# Designing a nanobody against a Russulales expansin

The target, a plant-type expansin from Russulales: MADANKYTGYSRRHRGMARLSSSEMSSDALQKRFDNARFTFYDVSKGACGTTNVASDFVVALNSDQYGDGYPGPHCGETITITANGKTTTAVIEDECPGCPYAGLDLSRGLFDFFADESAGVIYGSWDFTNGN

The starting binder, a nanobody: QVQLVESGGGLVQAGGSLRLSCAASGSIENIIEVGWYRQAPGKQRELVAAIINDDTIAYADSVKGRFTISRDNAKNTVYLQMNSLKPGDTAVYYCNLDGRPRRRTAFYWGQGTQVTVSS

The site spans target strand residues Arg38, Thr40, Phe41, Asp106 and Tyr124, helical Arg109, Ser119 and Ala120, and loop residues including Asn36, Tyr42, Pro101 and Val122. Numbering is sequential along each chain, with no antibody scheme.

All structures and binding outcomes here are computer predictions, not measurements. Each step changes the current lead, the best binder so far, and only improvements carry forward.

## Step 1: E29S and A58H

Problem: Glu29 in CDR1 has no steady target contact, while Ala58 in CDR2 rests against target Tyr124. Do E29S and A58H reduce predicted binding?

Solution: No, it holds about level. His58 keeps the Tyr124 contact and adds a hydrogen bond to target Asn36, but binder Thr105 loses target Gly99. Ser29 stays uninvolved. The starting design remains the current lead.

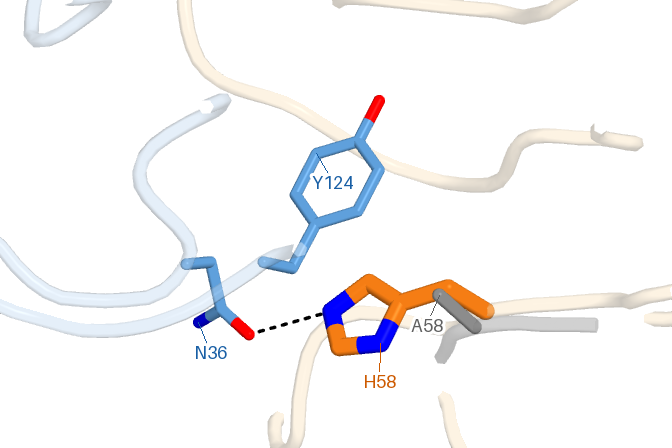
A58H beside target Asn36 and Tyr124, with the old side chain gray, the new one orange and target residues blue. Each close-up shows one of several predicted models, with close polar atoms joined by dashes; the discussion ignores those that don't recur across predictions.

## Step 2: E33A

Problem: Glu33 in CDR1 lies against target Arg38 and Tyr124, forming a salt bridge with the first and a hydrogen bond with the second. Is E33A predicted to bind better, worse or the same?

Solution: Far worse, with no reliable placement on the target. Alanine can form neither bond, and the starting design probably depends on them.

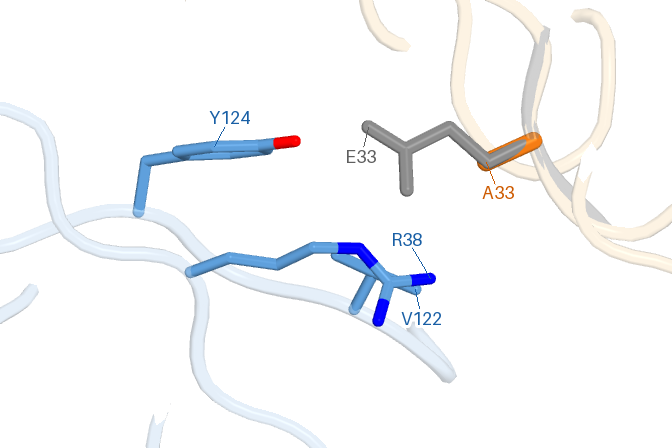
E33A laid onto the earlier design's pose, with target Arg38, Val122 and Tyr124.

## Step 3: E33D and R103F

Problem: Glu33 bonds to target Arg38 and Tyr124, and Arg103 in CDR3 only grazes target Tyr42. Should we expect E33D and R103F to leave binding intact, or alter it?

Solution: Alter it, much for the worse, and the model finds no convincing complex. Aspartate keeps the charge but may be too short to reach both partners. Phe103 could also be responsible.

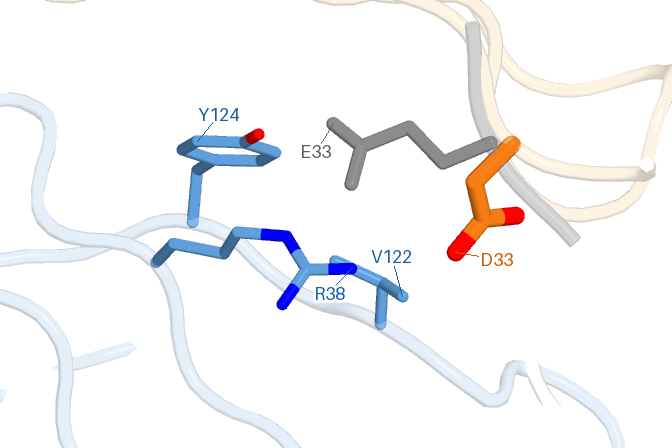
E33D laid onto the earlier design's pose, with target Arg38, Val122 and Tyr124.

## Step 4: E29S

Problem: Glu29 has no lasting hold on the target. Does E29S alone leave predicted binding intact?

Solution: Yes, essentially untouched. Ser29 finds no partner either, so this position seems to matter little. The current lead stays.

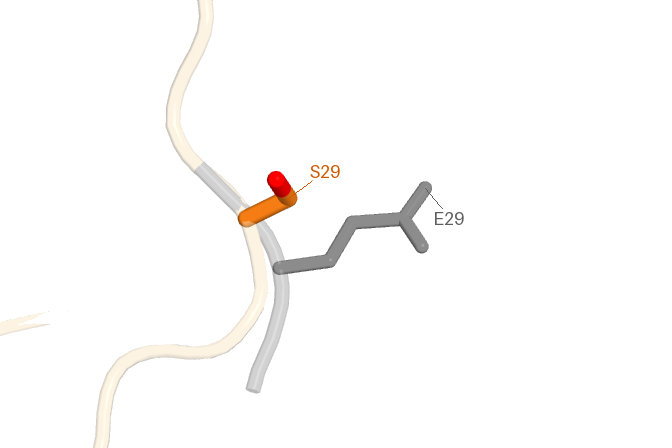
E29S, with no target residue near enough to draw.

## Step 5: A58H and G99R

Problem: Ala58 touches target Tyr124, and the binder's Gly99 in CDR3 has no steady contact. Do A58H and G99R reduce predicted binding?

Solution: No, they increase it, and this pair becomes the current lead. His58 again touches target Tyr124 and hydrogen-bonds to Asn36. Arg99 finds no regular partner, while binder Arg100 loses its bond to the target Phe41 backbone and Thr105 loses target Gly99.

Contacts alone do not explain the gain, since His58 made the same ones in step 1. Arg99 may influence the loop's shape or charge, but it is not tested alone.

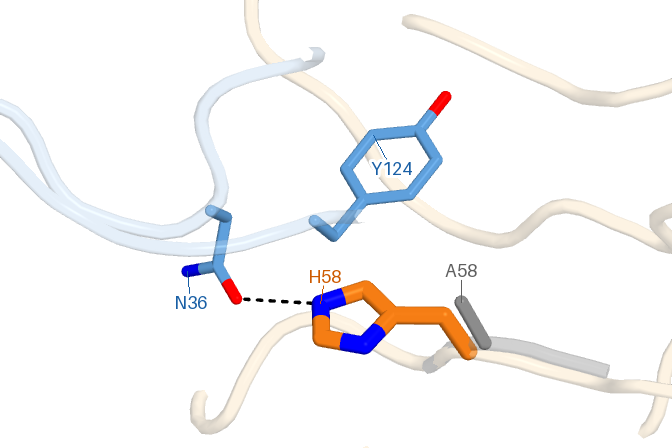
A58H with target Asn36 and Tyr124.

## Step 6: I52R and R104L

Problem: Ile52 in CDR2 packs against target Val122 and Tyr124. Arg104 in CDR3 lies on target Tyr42, pairs with Asp95 and hydrogen-bonds to the Glu96 backbone. With I52R and R104L, is predicted binding better, worse or the same?

Solution: Far worse. Arg52 bonds to the target backbone at Ala120 and Val122 but leaves Tyr124, and Leu104 holds nothing. Binder Glu33, Leu47 and Ala50 also lose packing. Putting charge on a hydrophobic patch and removing it from an acidic one could each be costly.

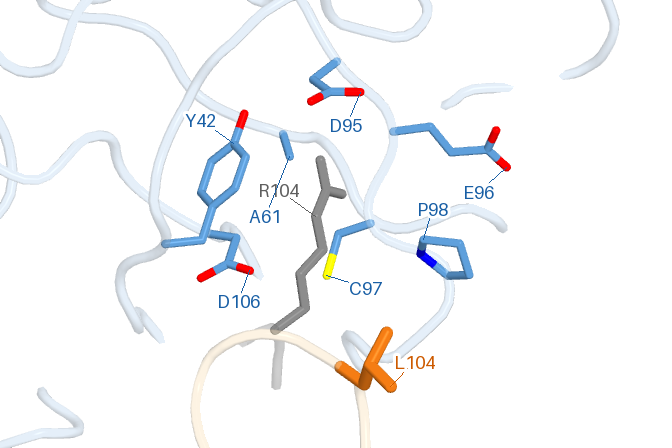
R104L with target Tyr42, Asp95, Glu96, Asp106 and their neighbors.

## Step 7: I57T

Problem: Ile57 in CDR2 makes no steady target contact. Should we expect I57T to preserve binding, or alter it?

Solution: Alter it, for the worse. Thr57 has no steady contact either, so the interface offers no explanation. Isoleucine may help support CDR2.

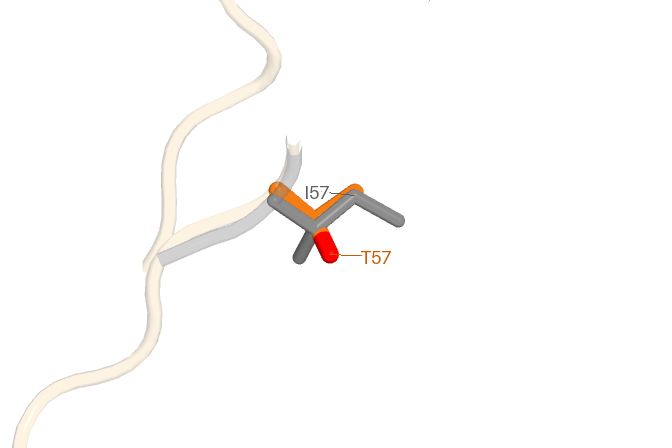
I57T, with no target residue near enough to draw.

## Step 8: H58G and F107Y

Problem: His58 engages target Asn36 and Tyr124, and Phe107 in CDR3 packs against target Arg38 and Pro101. Do H58G and F107Y leave predicted binding intact?

Solution: No, they impair it severely, leaving no trustworthy pose. Glycine removes a contacting side chain, and tyrosine adds a hydroxyl that may not fit. Either could be the cause.

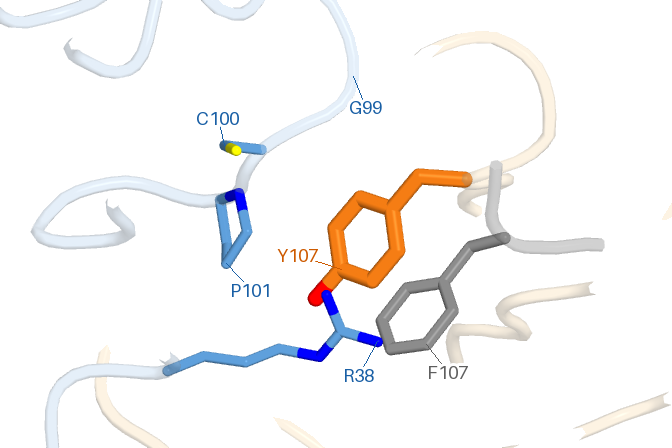
F107Y with target Arg38, Gly99, Cys100 and Pro101.

## Step 9: F107N

Problem: Phe107 sits against target Arg38 and Pro101. Does F107N reduce predicted binding?

Solution: Yes, sharply. Asn107 touches target Gly99 and bonds to its backbone, but gives up both original partners, and binder Thr105 loses target Cys100. A flat, nonpolar ring suits arginine and proline surfaces, and a small amide is probably a poor substitute.

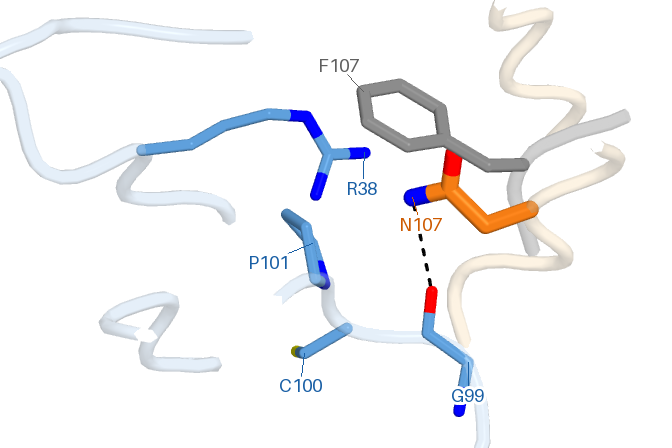
F107N with target Arg38, Gly99, Cys100 and Pro101.

## Step 10: D98W

Problem: Asp98 in CDR3 forms a salt bridge with target Arg38. Is D98W predicted to be better, worse or the same?

Solution: Far worse. Trp98 covers target Arg38, Thr40 and Val122, but the salt bridge is gone. Binder Ile32 also loses target Val122, and Thr105 loses target Cys100. The bulky ring probably crowds its neighbors while leaving Arg38's charge less well balanced.

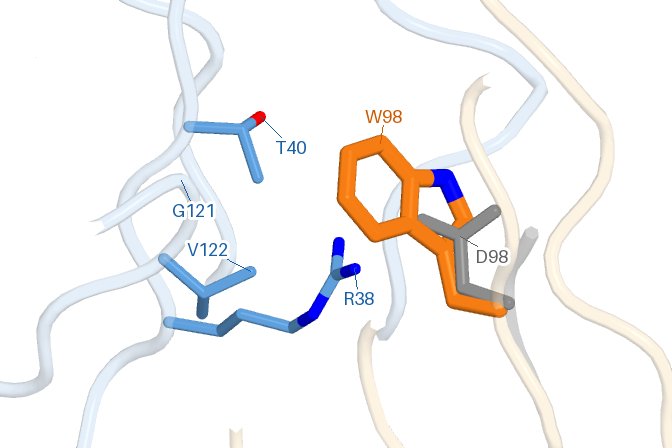
D98W with target Arg38, Thr40, Gly121 and Val122, the old binder laid onto the new pose.

## Step 11: E33R and I52T

Problem: Glu33 bonds to target Arg38 and Tyr124, while Ile52 rests on target Val122 and Tyr124. Should we expect E33R and I52T to leave binding intact, or alter it?

Solution: Alter it, greatly for the worse, with no dependable binding arrangement. Arg33 would bring positive charge toward target Arg38, and threonine offers less hydrophobic surface. Their effects cannot be separated.

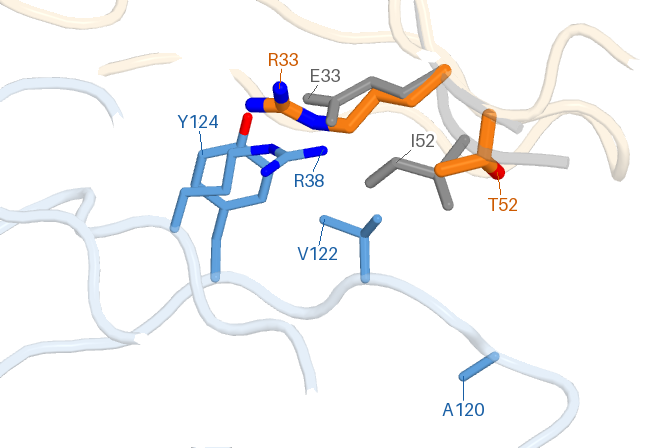
E33R and I52T laid onto the earlier design's pose, with target Arg38, Ala120, Val122 and Tyr124.

## Step 12: T105S

Problem: In the current lead, Thr105 in CDR3 hydrogen-bonds to target Arg38 and touches Thr40 and Cys100. Does T105S leave predicted binding intact?

Solution: Yes, essentially, so threonine stays. Ser105 keeps the Arg38 bond and adds a backbone hydrogen bond with target Asp106. Its packing disappears, as does binder Ile32's on target Val122. The shared hydroxyl may matter more than threonine's methyl group.

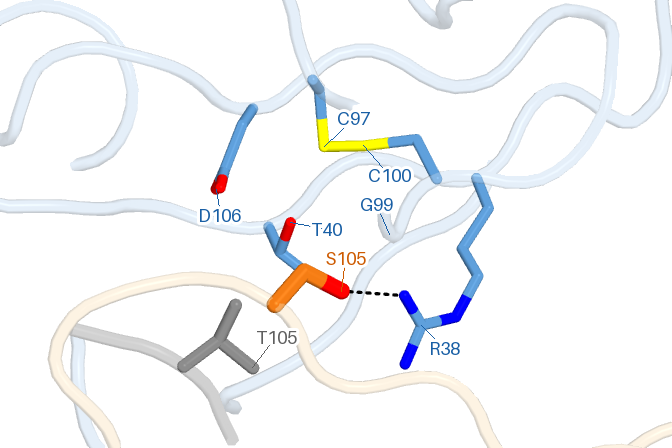
T105S with target Arg38, Thr40, Cys100, Asp106 and their neighbors.

## Step 13: E33A and H58N

Problem: Glu33 bonds to target Arg38 and Tyr124, and His58 engages target Asn36 and Tyr124. Do E33A and H58N reduce predicted binding?

Solution: No, it stays about the same, and the current lead stands. The binder shifts, leaving Ala33 without steady contact and Asn58 just brushing histidine's partners. Binder Asp98 gains target Val122, and Arg100 gains target Phe41 while nearing the like-charged Arg109. Binder Arg104 loses target Tyr42, Asp95 and Glu96. The new contacts may offset the losses.

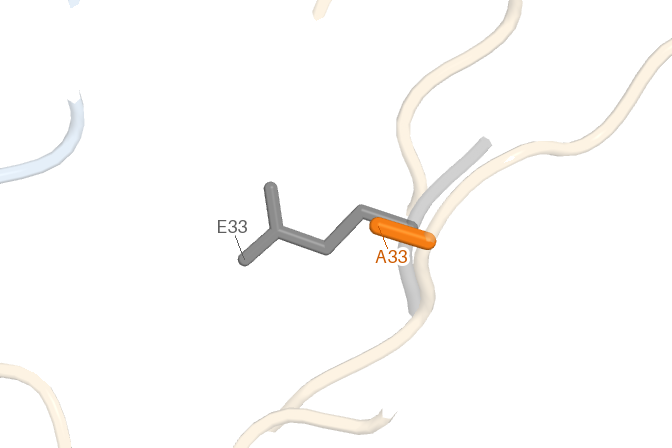
E33A, with the old binder laid onto the new pose and no target residue near enough to draw.

## Step 14: E33F and A106L

Problem: Glu33 pairs with target Arg38 and bonds to Tyr124, while Ala106 in CDR3 barely reaches target Gly99. With E33F and A106L, is predicted binding better, worse or the same?

Solution: Far worse, and no credible pose emerges. Both changes add hydrophobic bulk, so crowding at either position is plausible.

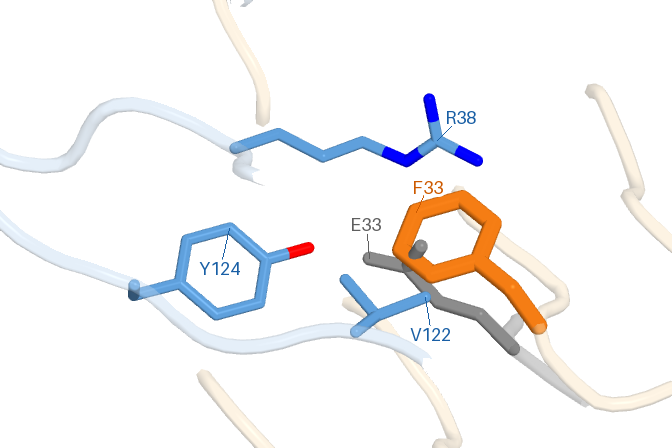
E33F with target Arg38, Val122 and Tyr124.

## Step 15: H58L

Problem: His58 hydrogen-bonds to target Asn36 and leans on Tyr124. Should we expect H58L to preserve binding, or alter it?

Solution: Alter it, for the worse. Leu58 still touches Tyr124 but cannot bond to Asn36. Binder Glu33 loses packing on target Arg38, and Ala50 on Tyr124. In this background, a polar ring seems to fit better than a branched hydrocarbon.

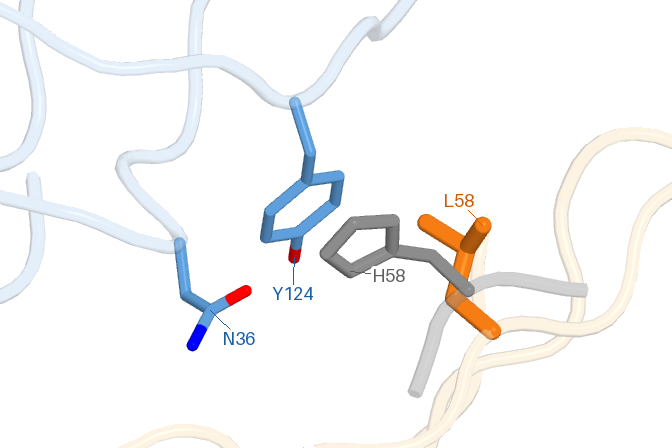
H58L with target Asn36 and Tyr124.

## Step 16: E33A

Problem: In the current lead, Glu33 still bonds to target Arg38 and Tyr124. Does E33A alone leave predicted binding intact?

Solution: Yes, and it improves it, giving a new current lead. The binder shifts, and Ala33 just grazes target Val122. Binder Asp98 now packs on Val122, and Arg100 lies against target Phe41 and bonds to its backbone. Binder Arg104 releases target Asp95 and Glu96, and Thr105 releases target Cys100.

The same change was heavily penalized in step 2, before His58 and Arg99 were present. With them, a small residue at 33 may let the binder settle differently. Step 13 differs only in having Asn58 and showed no gain, which suggests that histidine contributes.

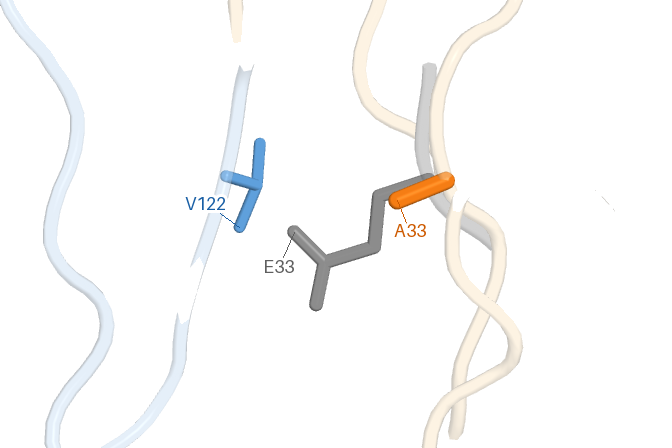
E33A with target Val122, the old binder laid onto the new pose.

## Step 17: R100Y and Y108M

Problem: Arg100 in CDR3 packs on target Phe41 and bonds to its backbone, close to the positive target Arg109. Tyr108, also in CDR3, has no steady contact. Do R100Y and Y108M reduce predicted binding?

Solution: Yes, greatly. Tyr100 keeps the packing but loses the hydrogen bond, and Met108 finds no partner. The binder shifts: its Arg102 gains target Thr40, Thr105 loses that contact, and Arg104 loses target Tyr42 and Asp106. Either change may unsettle CDR3, outweighing any relief from charge repulsion.

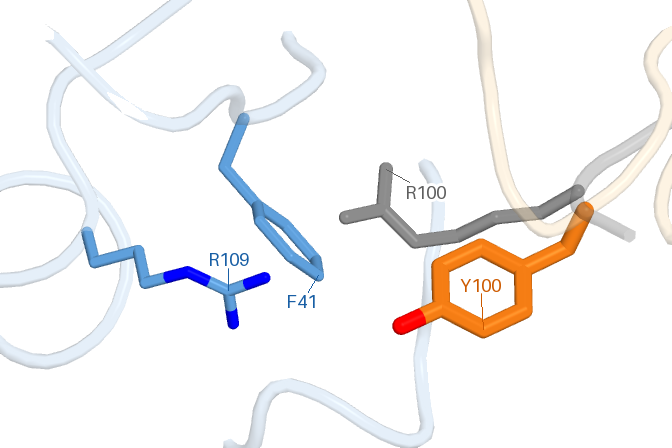
R100Y with target Phe41 and Arg109.

## The resulting design

The best design comes from step 16 and carries E33A, A58H and G99R. It is predicted to bind far better than the start, with a confidently modelled interface.

Its sequence: QVQLVESGGGLVQAGGSLRLSCAASGSIENIIAVGWYRQAPGKQRELVAAIINDDTIHYADSVKGRFTISRDNAKNTVYLQMNSLKPGDTAVYYCNLDRRPRRRTAFYWGQGTQVTVSS

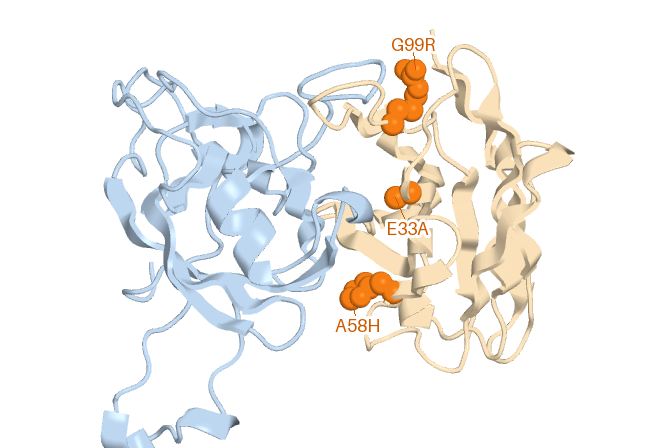
The whole final complex, target pale blue and binder pale orange, with side chains that differ from the start as orange spheres.

## What this target wants

The predictions favor hydrophobic cover for target Tyr124 from binder Leu47, Ala50 and Ile52, alongside histidine at 58, which also bonds to target Asn36. Nearby, binder Ile32 covers target Gly121 and Val122, and Asn53 bonds to the target backbone at Ser119 and Ala120.

At target Arg38, they favor an acid at binder position 98 and phenylalanine at 107. That ring shares target Pro101 with framework Tyr37 and Trp109. Binder arginines hold the adjoining surface: Arg100 at target Phe41, Arg103 at Asp43, and Arg104 at Tyr42 and Asp106. Binder position 105 accepted either serine or threonine in the background tested.

Alanine is favored at binder position 33 only with His58 and Arg99 in place. The predictions discourage Trp98, Asn107, Leu58 and Thr57 in the binder and, less certainly because they came in paired changes, bulky residues at 33, polar ones at 52, and replacing Arg100 or Arg104.